The target is a YbaB/EbfC family nucleoid-associated protein from Actinoallomurus.

Target sequence: MTPYEGAIDASQGMEGVRKKLTEQAERFAEARTKLAEARGRGEAADGKVVVEVARGGALQSLKIDPRAMRLGSEALAEAILEAAGKAGQDITDQTNELMKPAFGDPEKLAEQWGAGKPDGPVSPNEAMSRAMGLFEDIFKRYS

Starting minibinder sequence: SVEEAKQRVRGWKALAKKVRRQLKRLLRKLDRLIRELRRAGGARAREIMLDIEFVNFQAIAVNRNLEAILEQLRIEIRRFERAERRERRRRS

The two are predicted to dock like this:
């Protein structure tokens, strides 16, 4: 078993690898679509204040039940801020849940990638450069 | 057989080429998003940063796929070379 859920094991043969690549591509496409459509939602004041935000945090809608107007302006403002905060957390939660099926455990992947540390194993740019160099060597020497 | 080994090498080469193209497309998309981020502010910039994060993780995953495929391709090439040497000795 690999430490990254989405990783392939080429020892399984070419047909197995092709199947896993197709499945991974489908998971990426699904996650991208869901992430693009994601909206955060939060409630306060017993559901009388409802906020929705876009992925970047921009307010998309604010619904205030007329009964919430009885709170007075200060309490209503606090309820709106509370609902907006919950909507922001909802986006974060949805993003994390979408990432798991597409990529497995992001923390493990980032650790293996080297996360930009000066004395870390391999930076993302170095790993990609190495893979591209290996590709060129194999195809020049073993065409 | 030699021909069977050659066919496996051919298949793994084709797969490596496909995944390499996928990785290159992702890297170009990252470049575009970074340029867009430099011109963006506010909520739009935050949206672009989320897109960059997604594409970056996608590129990492695809790069690891390419590495695994290239390692197997190297193994298959060695198998083909050994089979070729055995066939030459048998015929000479």
């Amino acid at each position: 078993m690999t430490p990254y859920e989405g990783a392939i094991d080429a020892s399984q043969g070419m047909e197995g690898v092709r199947k896993k690549l197709t499945e991974q591509a489908e998971r990426f496409a699904e996650a991208r679509t869901k992430l693009a459509e994601a909206r955060g939602r939060g409630e306060a004041a017993d559901g009388k204040v409802v906020v929705e935000v876009a992925r970047g945090g921009a307010l998309q809608s604010l619904k205030i039940d007329p009964r919430a107007m009885r709170l007075g302006s200060e309490a209503l403002a606090e309820a709106i801020l509370e609902a907006a905060g919950k909507a922001g957390q909802d986006i974060t939660d949805q993003t994390n849940e979408l990432m798991k099926p597409a990529f497995g455990d992001p923390e493990k992947l980032a650790e293996q990638w080297g996360a930009g540390k000066p004395d870390g194993p391999v930076s993302p740019n170095e790993a990609m450069s190495r893979a591209m160099g290996l590709f060129e060597d194999i195809f020049k020497r073993y065409s | 057989s030699v021909e069977e080994a050659k066919q496996r090498v051919r298949g793994w080469k084709a797969l490596a080429k496909k995944v390499r193209r996928q990785l290159k497309r992702l890297l170009r998309k990252l470049d575009r998003l970074i340029r867009e981020l430099r011109r963006a502010g506010g909520a739009r910039a935050r949206e672009i940063m989320l897109d960059i994060e997604f594409v970056n993780f996608q590129a990492i995953a695809v790069n690891r796929n390419l590495e695994a495929i290239l390692e197997q391709l190297r193994i298959e090439i060695r198998r083909f070379e050994r089979a070729e040497r055995r066939e030459r000795r048998r015929r000479s």

Every structure and every effect on binding described here was computed, and none was measured.

The first round changed the binder's R to H at position 20, and the design scored level with the starting baseline. R20, in the first helix, had rested against the target's M132 and F135 and formed a salt bridge with E136. Histidine only grazed M132, so those contacts appeared dispensable. The mutation was not kept.

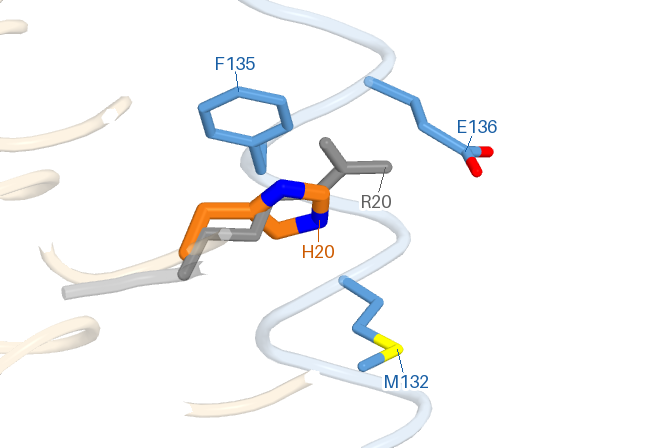
R to H at position 20 beside M132, F135 and E136, with the old side chain gray, the new one orange and target residues blue. In every panel, a dashed line is a polar contact in that particular model; the description keeps to bonds found in a majority of the models.

Round 2 combined L to I at position 15, K to Y at 24 and L to M at 73, with no predicted change in binding. Isoleucine traded the target's V17 and L21 for M14 while retaining R18. The other replacements kept their predecessors' target partners, M132 for position 24 and I138 and F139 for position 73. The baseline stood.

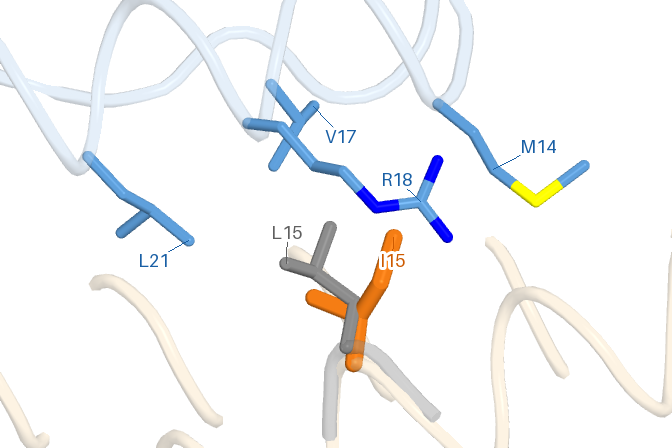
L to I at position 15, with the target's M14, V17, R18 and L21.

In round 3, A to I at position 61 and R to L at 74, both in the second helix, were predicted to boost binding. Alanine had reached only the target's Y4, whereas isoleucine also met F28, F103 and L109. Leucine settled against the target's I138, where arginine had merely brushed L134. Both plausibly buried more hydrophobic surface, though their shares could not be separated. The pair entered the baseline.

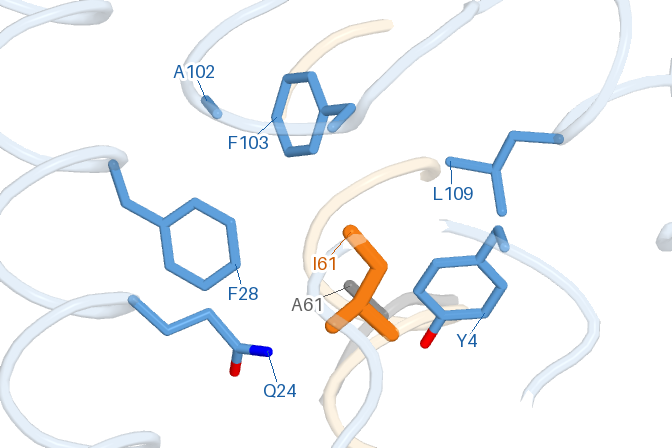
A to I at position 61, among the target's Y4, Q24, F28, A102, F103 and L109.

Round 4 made L to E at position 50, D to L at 51 and L to I at 66, and scored below the baseline. Glutamate formed a salt bridge with the target's R55, but the one from position 51 vanished. Position 66 also let go of the target's A131, and the binder's Q58 lost its hydrogen bond to R32. The relocated charge apparently could not offset these losses, and the set was dropped.

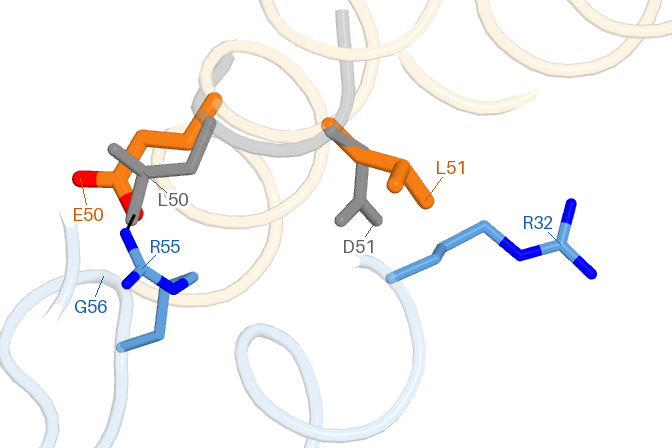
L to E at position 50 and D to L at 51, near the target's R32, R55 and G56.

Round 5 retried R to H at position 20 on the updated baseline, and predicted binding again held steady. This time histidine lay against the target's M132 and F135, still without the bridge to E136, further suggesting that this ion pair contributed little. Arginine stayed.

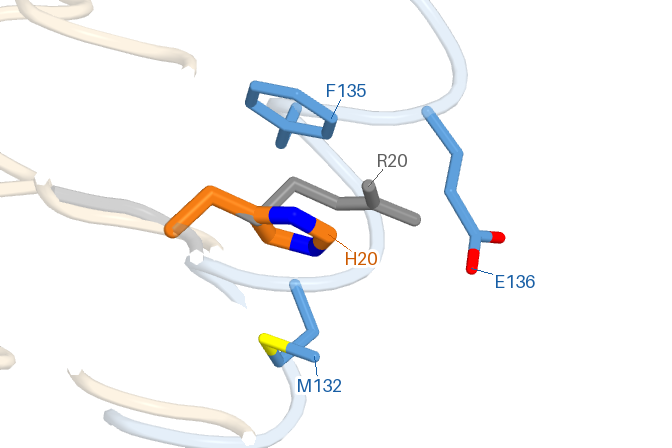
R to H at position 20, with the target's M132, F135 and E136.

Round 6 brought L to I at position 15, K to E at 24 and L to F at 74, which scored even with the baseline and were not retained. Isoleucine again moved toward the target's M14 and R18, while phenylalanine gave up I138 for a glancing contact with Y142. Position 24 touched the target's M132 despite the charge reversal, probably because both side chains offer a nonpolar stem.

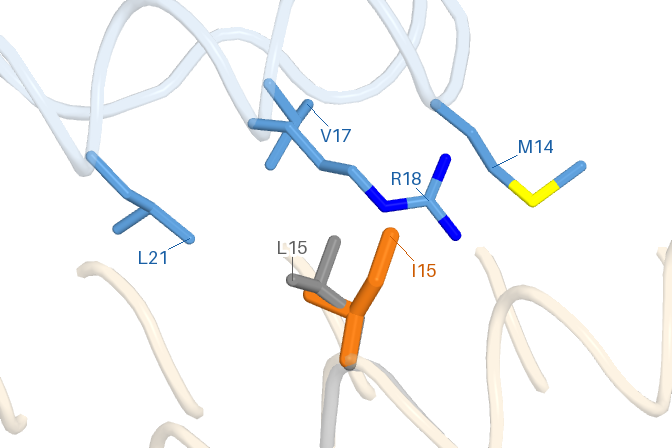
L to I at position 15, beside the target's M14, V17, R18 and L21.

In round 7, W to F at position 12 with E to Y at 47 was predicted to diminish binding. Tryptophan had spanned the target's A10, G13, M14 and V17, and the smaller ring kept only M14. Tyrosine extended from the target's R55 to G56, G57 and I91, but the binder's R46 lost its hydrogen bond to the G56 backbone. Either mutation could have been responsible, and both were discarded.

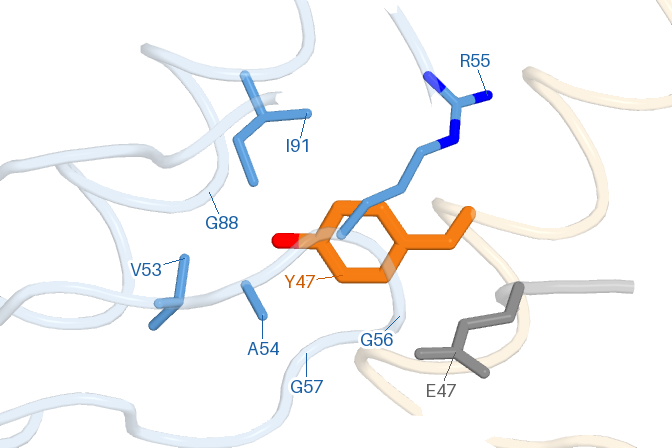
E to Y at position 47, with the target's V53 through G57, G88 and I91.

Round 8, E to D at position 67, left predicted binding unchanged. The shorter acid scarcely reached the target's A131, which glutamate had leaned on, so that contact seemed minor. Glutamate remained.

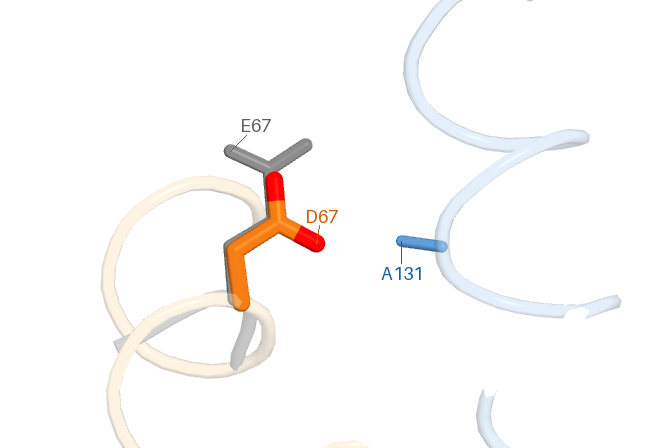
E to D at position 67, next to the target's A131.

Round 9 paired L to I at position 15 with L to R at 50 and scored alongside the baseline, without replacing it. Isoleucine repeated its switch to the target's M14 and R18. Arginine only skimmed the target's R55, T92 and T95, suggesting that leucine's closer contact with R55 was not essential.

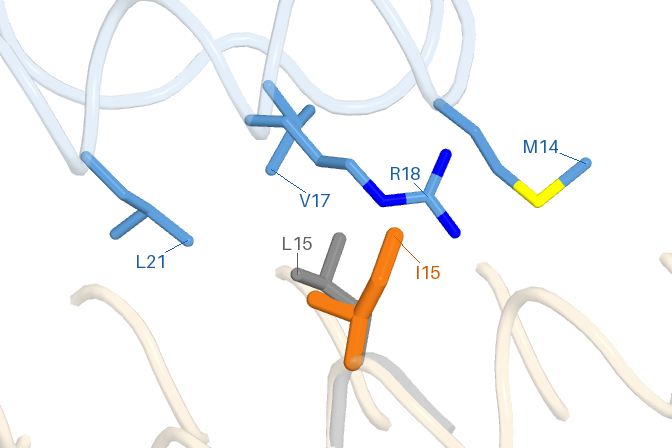
L to I at position 15, shown against the target's M14, V17, R18 and L21.

The mutations of round 10, L to M at position 15, A to V at 43 and D to I at 51, scored below the baseline and were rejected. Methionine added the target's M14 and R18 to V17 and L21, and valine moved from A58 to G56 and G57. Isoleucine forfeited the salt bridge to the target's R55 and found no lasting partner. As in round 4, a setback accompanied the loss of D51, which implicated that acid without isolating it.

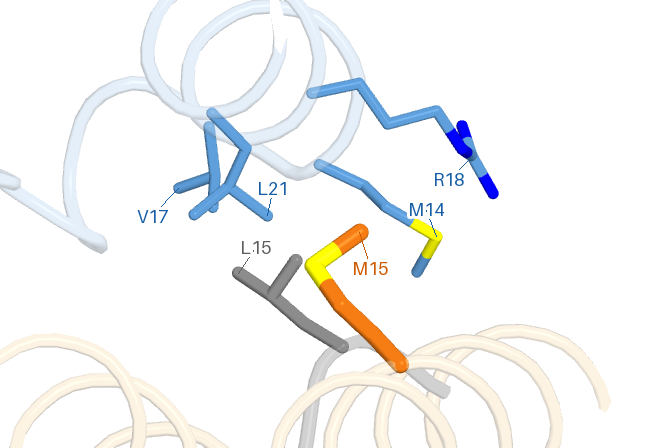
L to M at position 15, with the target's M14, V17, R18 and L21.

Round 11 introduced A to L at position 16, F to W at 57 and I to V at 60, together predicted to diminish binding. The binder shifted on the target. Position 16 lost the target's F135 and F139, tryptophan left P106, L109 and A110 for residues including F28 and A102, and valine kept L109 but lost W113. Extra bulk at 16 or 57 may have displaced the helices. None was kept.

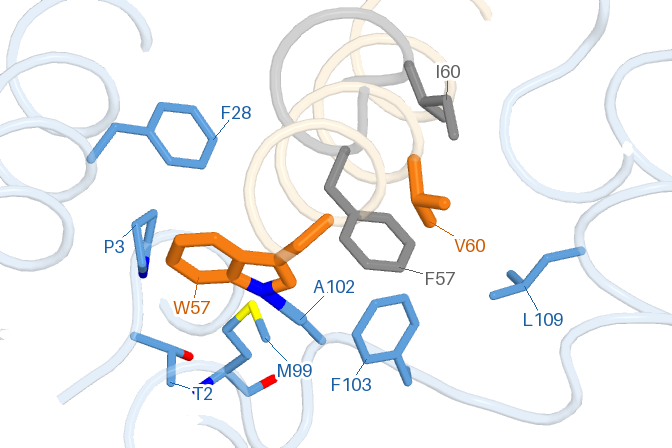
F to W at position 57 and I to V at 60, with the target's T2, P3, F28, M99, A102, F103 and L109.

With L to I at position 27, F to Y at 57 and R to Q at 64, round 12 scored on a par with the baseline, which stayed. Isoleucine maintained contact with the target's M128, and tyrosine, close to phenylalanine in shape, retained M99, F103, P106 and L109. Glutamine dropped the hydrogen bond to the target's Q112 at no evident net cost.

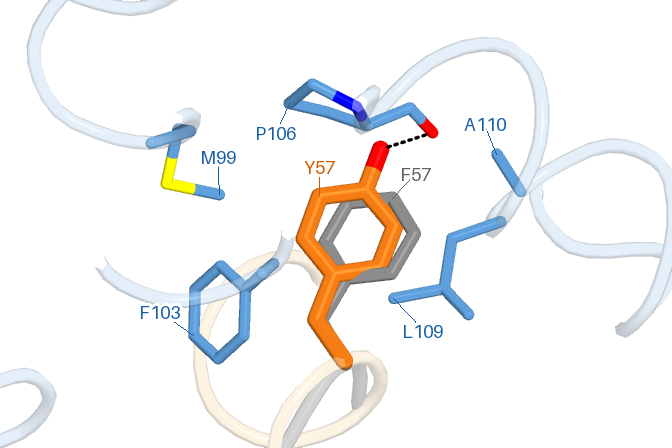
F to Y at position 57, among the target's M99, F103, P106, L109 and A110.

Round 13 changed L to I at position 30, made no predicted difference to binding and was set aside. Leucine had no consistent target partner and isoleucine just grazed V122, as befitted a peripheral position.

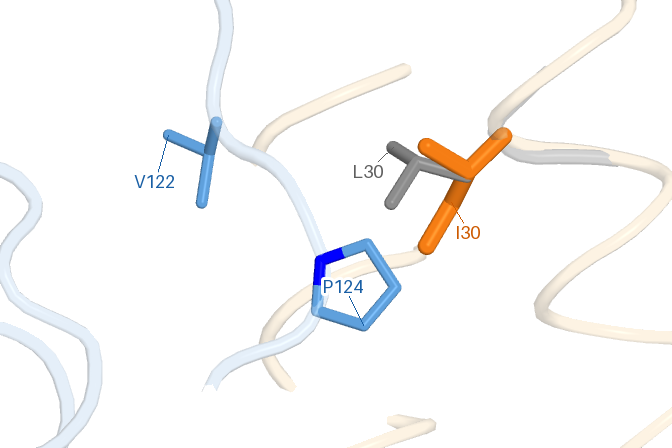
L to I at position 30, near the target's V122 and P124.

In round 14, L to K at position 27 scored above the baseline and was carried forward. Both side chains lay against the target's M128. Elsewhere the binder's V19 gained L21, while its R20 and N63 lost M132 and M128, respectively. These contacts did not explain the improvement, though lysine may have suited a partly exposed site by offering a hydrocarbon stem with a water-friendly tip.

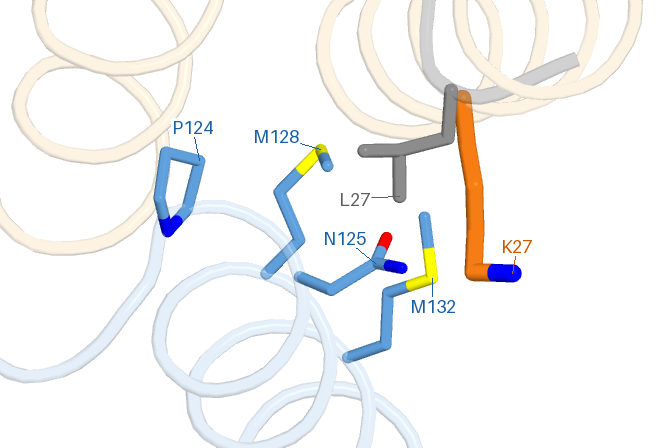
L to K at position 27, with the target's P124, N125, M128 and M132.

Round 15 made L to I at position 26, A to P at 43 and F to L at 57, and was predicted to boost binding. Position 26 remained off the interface, and proline kept alanine's contact with the target's A58. Leucine released the target's M99 but held F103, P106 and L109, while the binder's V62 gained F28 and its N63 regained M128. The smaller residue at 57 may have let the second helix seat better, but no mutation was tested alone. All three joined the baseline.

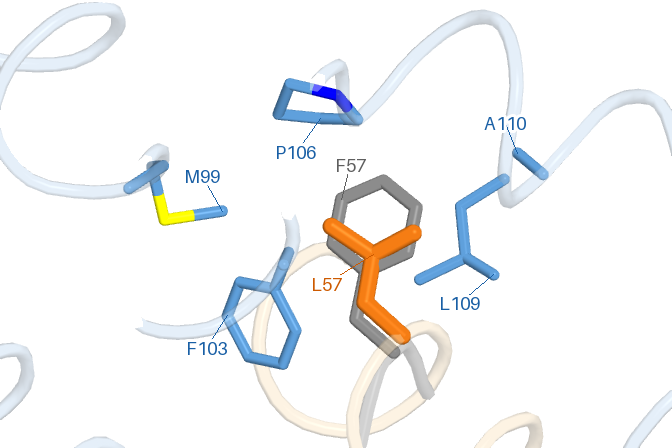
F to L at position 57, beside the target's M99, F103, P106, L109 and A110.

Round 16, L to W at position 15 with D to L at 31, scored below the baseline and was abandoned. Tryptophan exchanged the target's V17 for M14 and R18, and leucine reached M132. However, the binder moved: its K13 lost F139 and a hydrogen bond to the Y142 backbone, and its A16 lost F135. The large ring may have levered the first helix away.

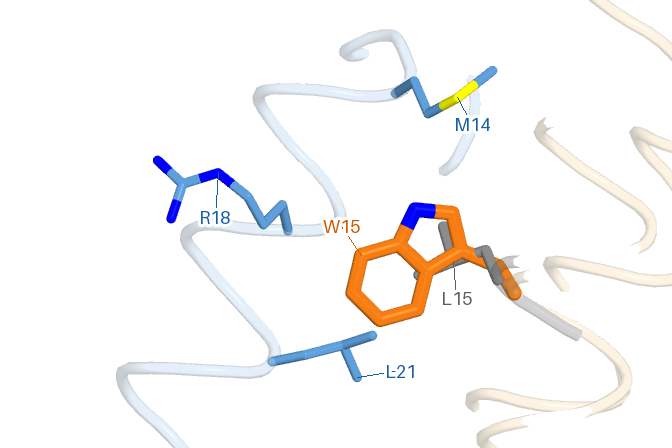
L to W at position 15 near the target's M14, R18 and L21, with the old binder laid onto the new pose.

In round 17, L to I at position 30, I to L at 60 and E to F at 81 were predicted to diminish binding sharply. Positions 30 and 81 lost their faint target contacts, and the binder shifted, again breaking those K13 and A16 contacts. Leucine at 60, like valine before it, retained the target's L109 but lost W113. Isoleucine's particular shape may therefore have mattered, although neither replacement was made alone. The baseline was retained.

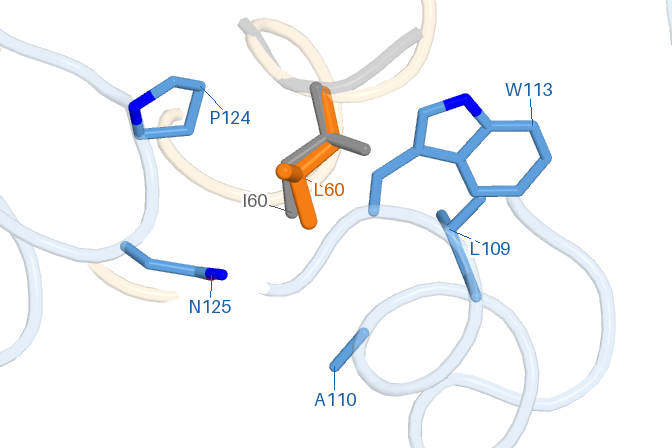
I to L at position 60, with the target's L109, A110, W113, P124 and N125.

Round 18 changed I to F at position 77 and scored level with the baseline, so isoleucine stayed. Both residues rested against the target's Y142, and the ring brought no new partner.

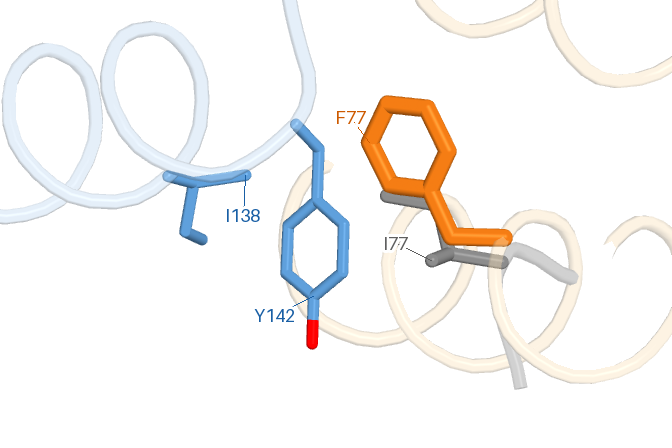
I to F at position 77, beside the target's I138 and Y142.

The best design was that of round 15, carrying I26, K27, P43, L57, I61 and L74. It scored far above the start, and its interface was predicted with confidence.

Final sequence: SVEEAKQRVRGWKALAKKVRRQLKRIKRKLDRLIRELRRAGGPRAREIMLDIEFVNLQAIIVNRNLEAILEQLLIEIRRFERAERRERRRRS

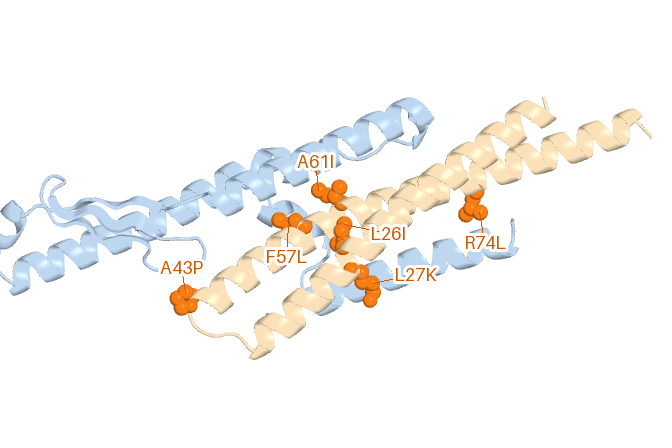
The final complex, with the target pale blue, the binder pale orange and side chains that differ from the start as orange spheres.

Overall, the predictions favored well-fitted hydrophobic side chains along the binder's second helix: F54, L57, I60 and I61 against the target surface around F28, F103, L109 and W113, and L70, L73 and L74 against the patch around F135, I138 and F139. On the first helix they favored a broad ring at 12 over the target's A10 to V17, a small residue at 16 facing F135 and F139, and lysine at 27. The polar contacts that seemed worth preserving were D51 with the target's R55 and the hydrogen bonds from K13 and R46 to its backbone, whereas positions 20, 24, 67 and 77 tolerated change. The changes to avoid, each judged only in combination with others, were tryptophan at 15 or 57, a smaller ring at 12, more bulk at 16, a hydrophobic residue at 51 and replacement of isoleucine at 60.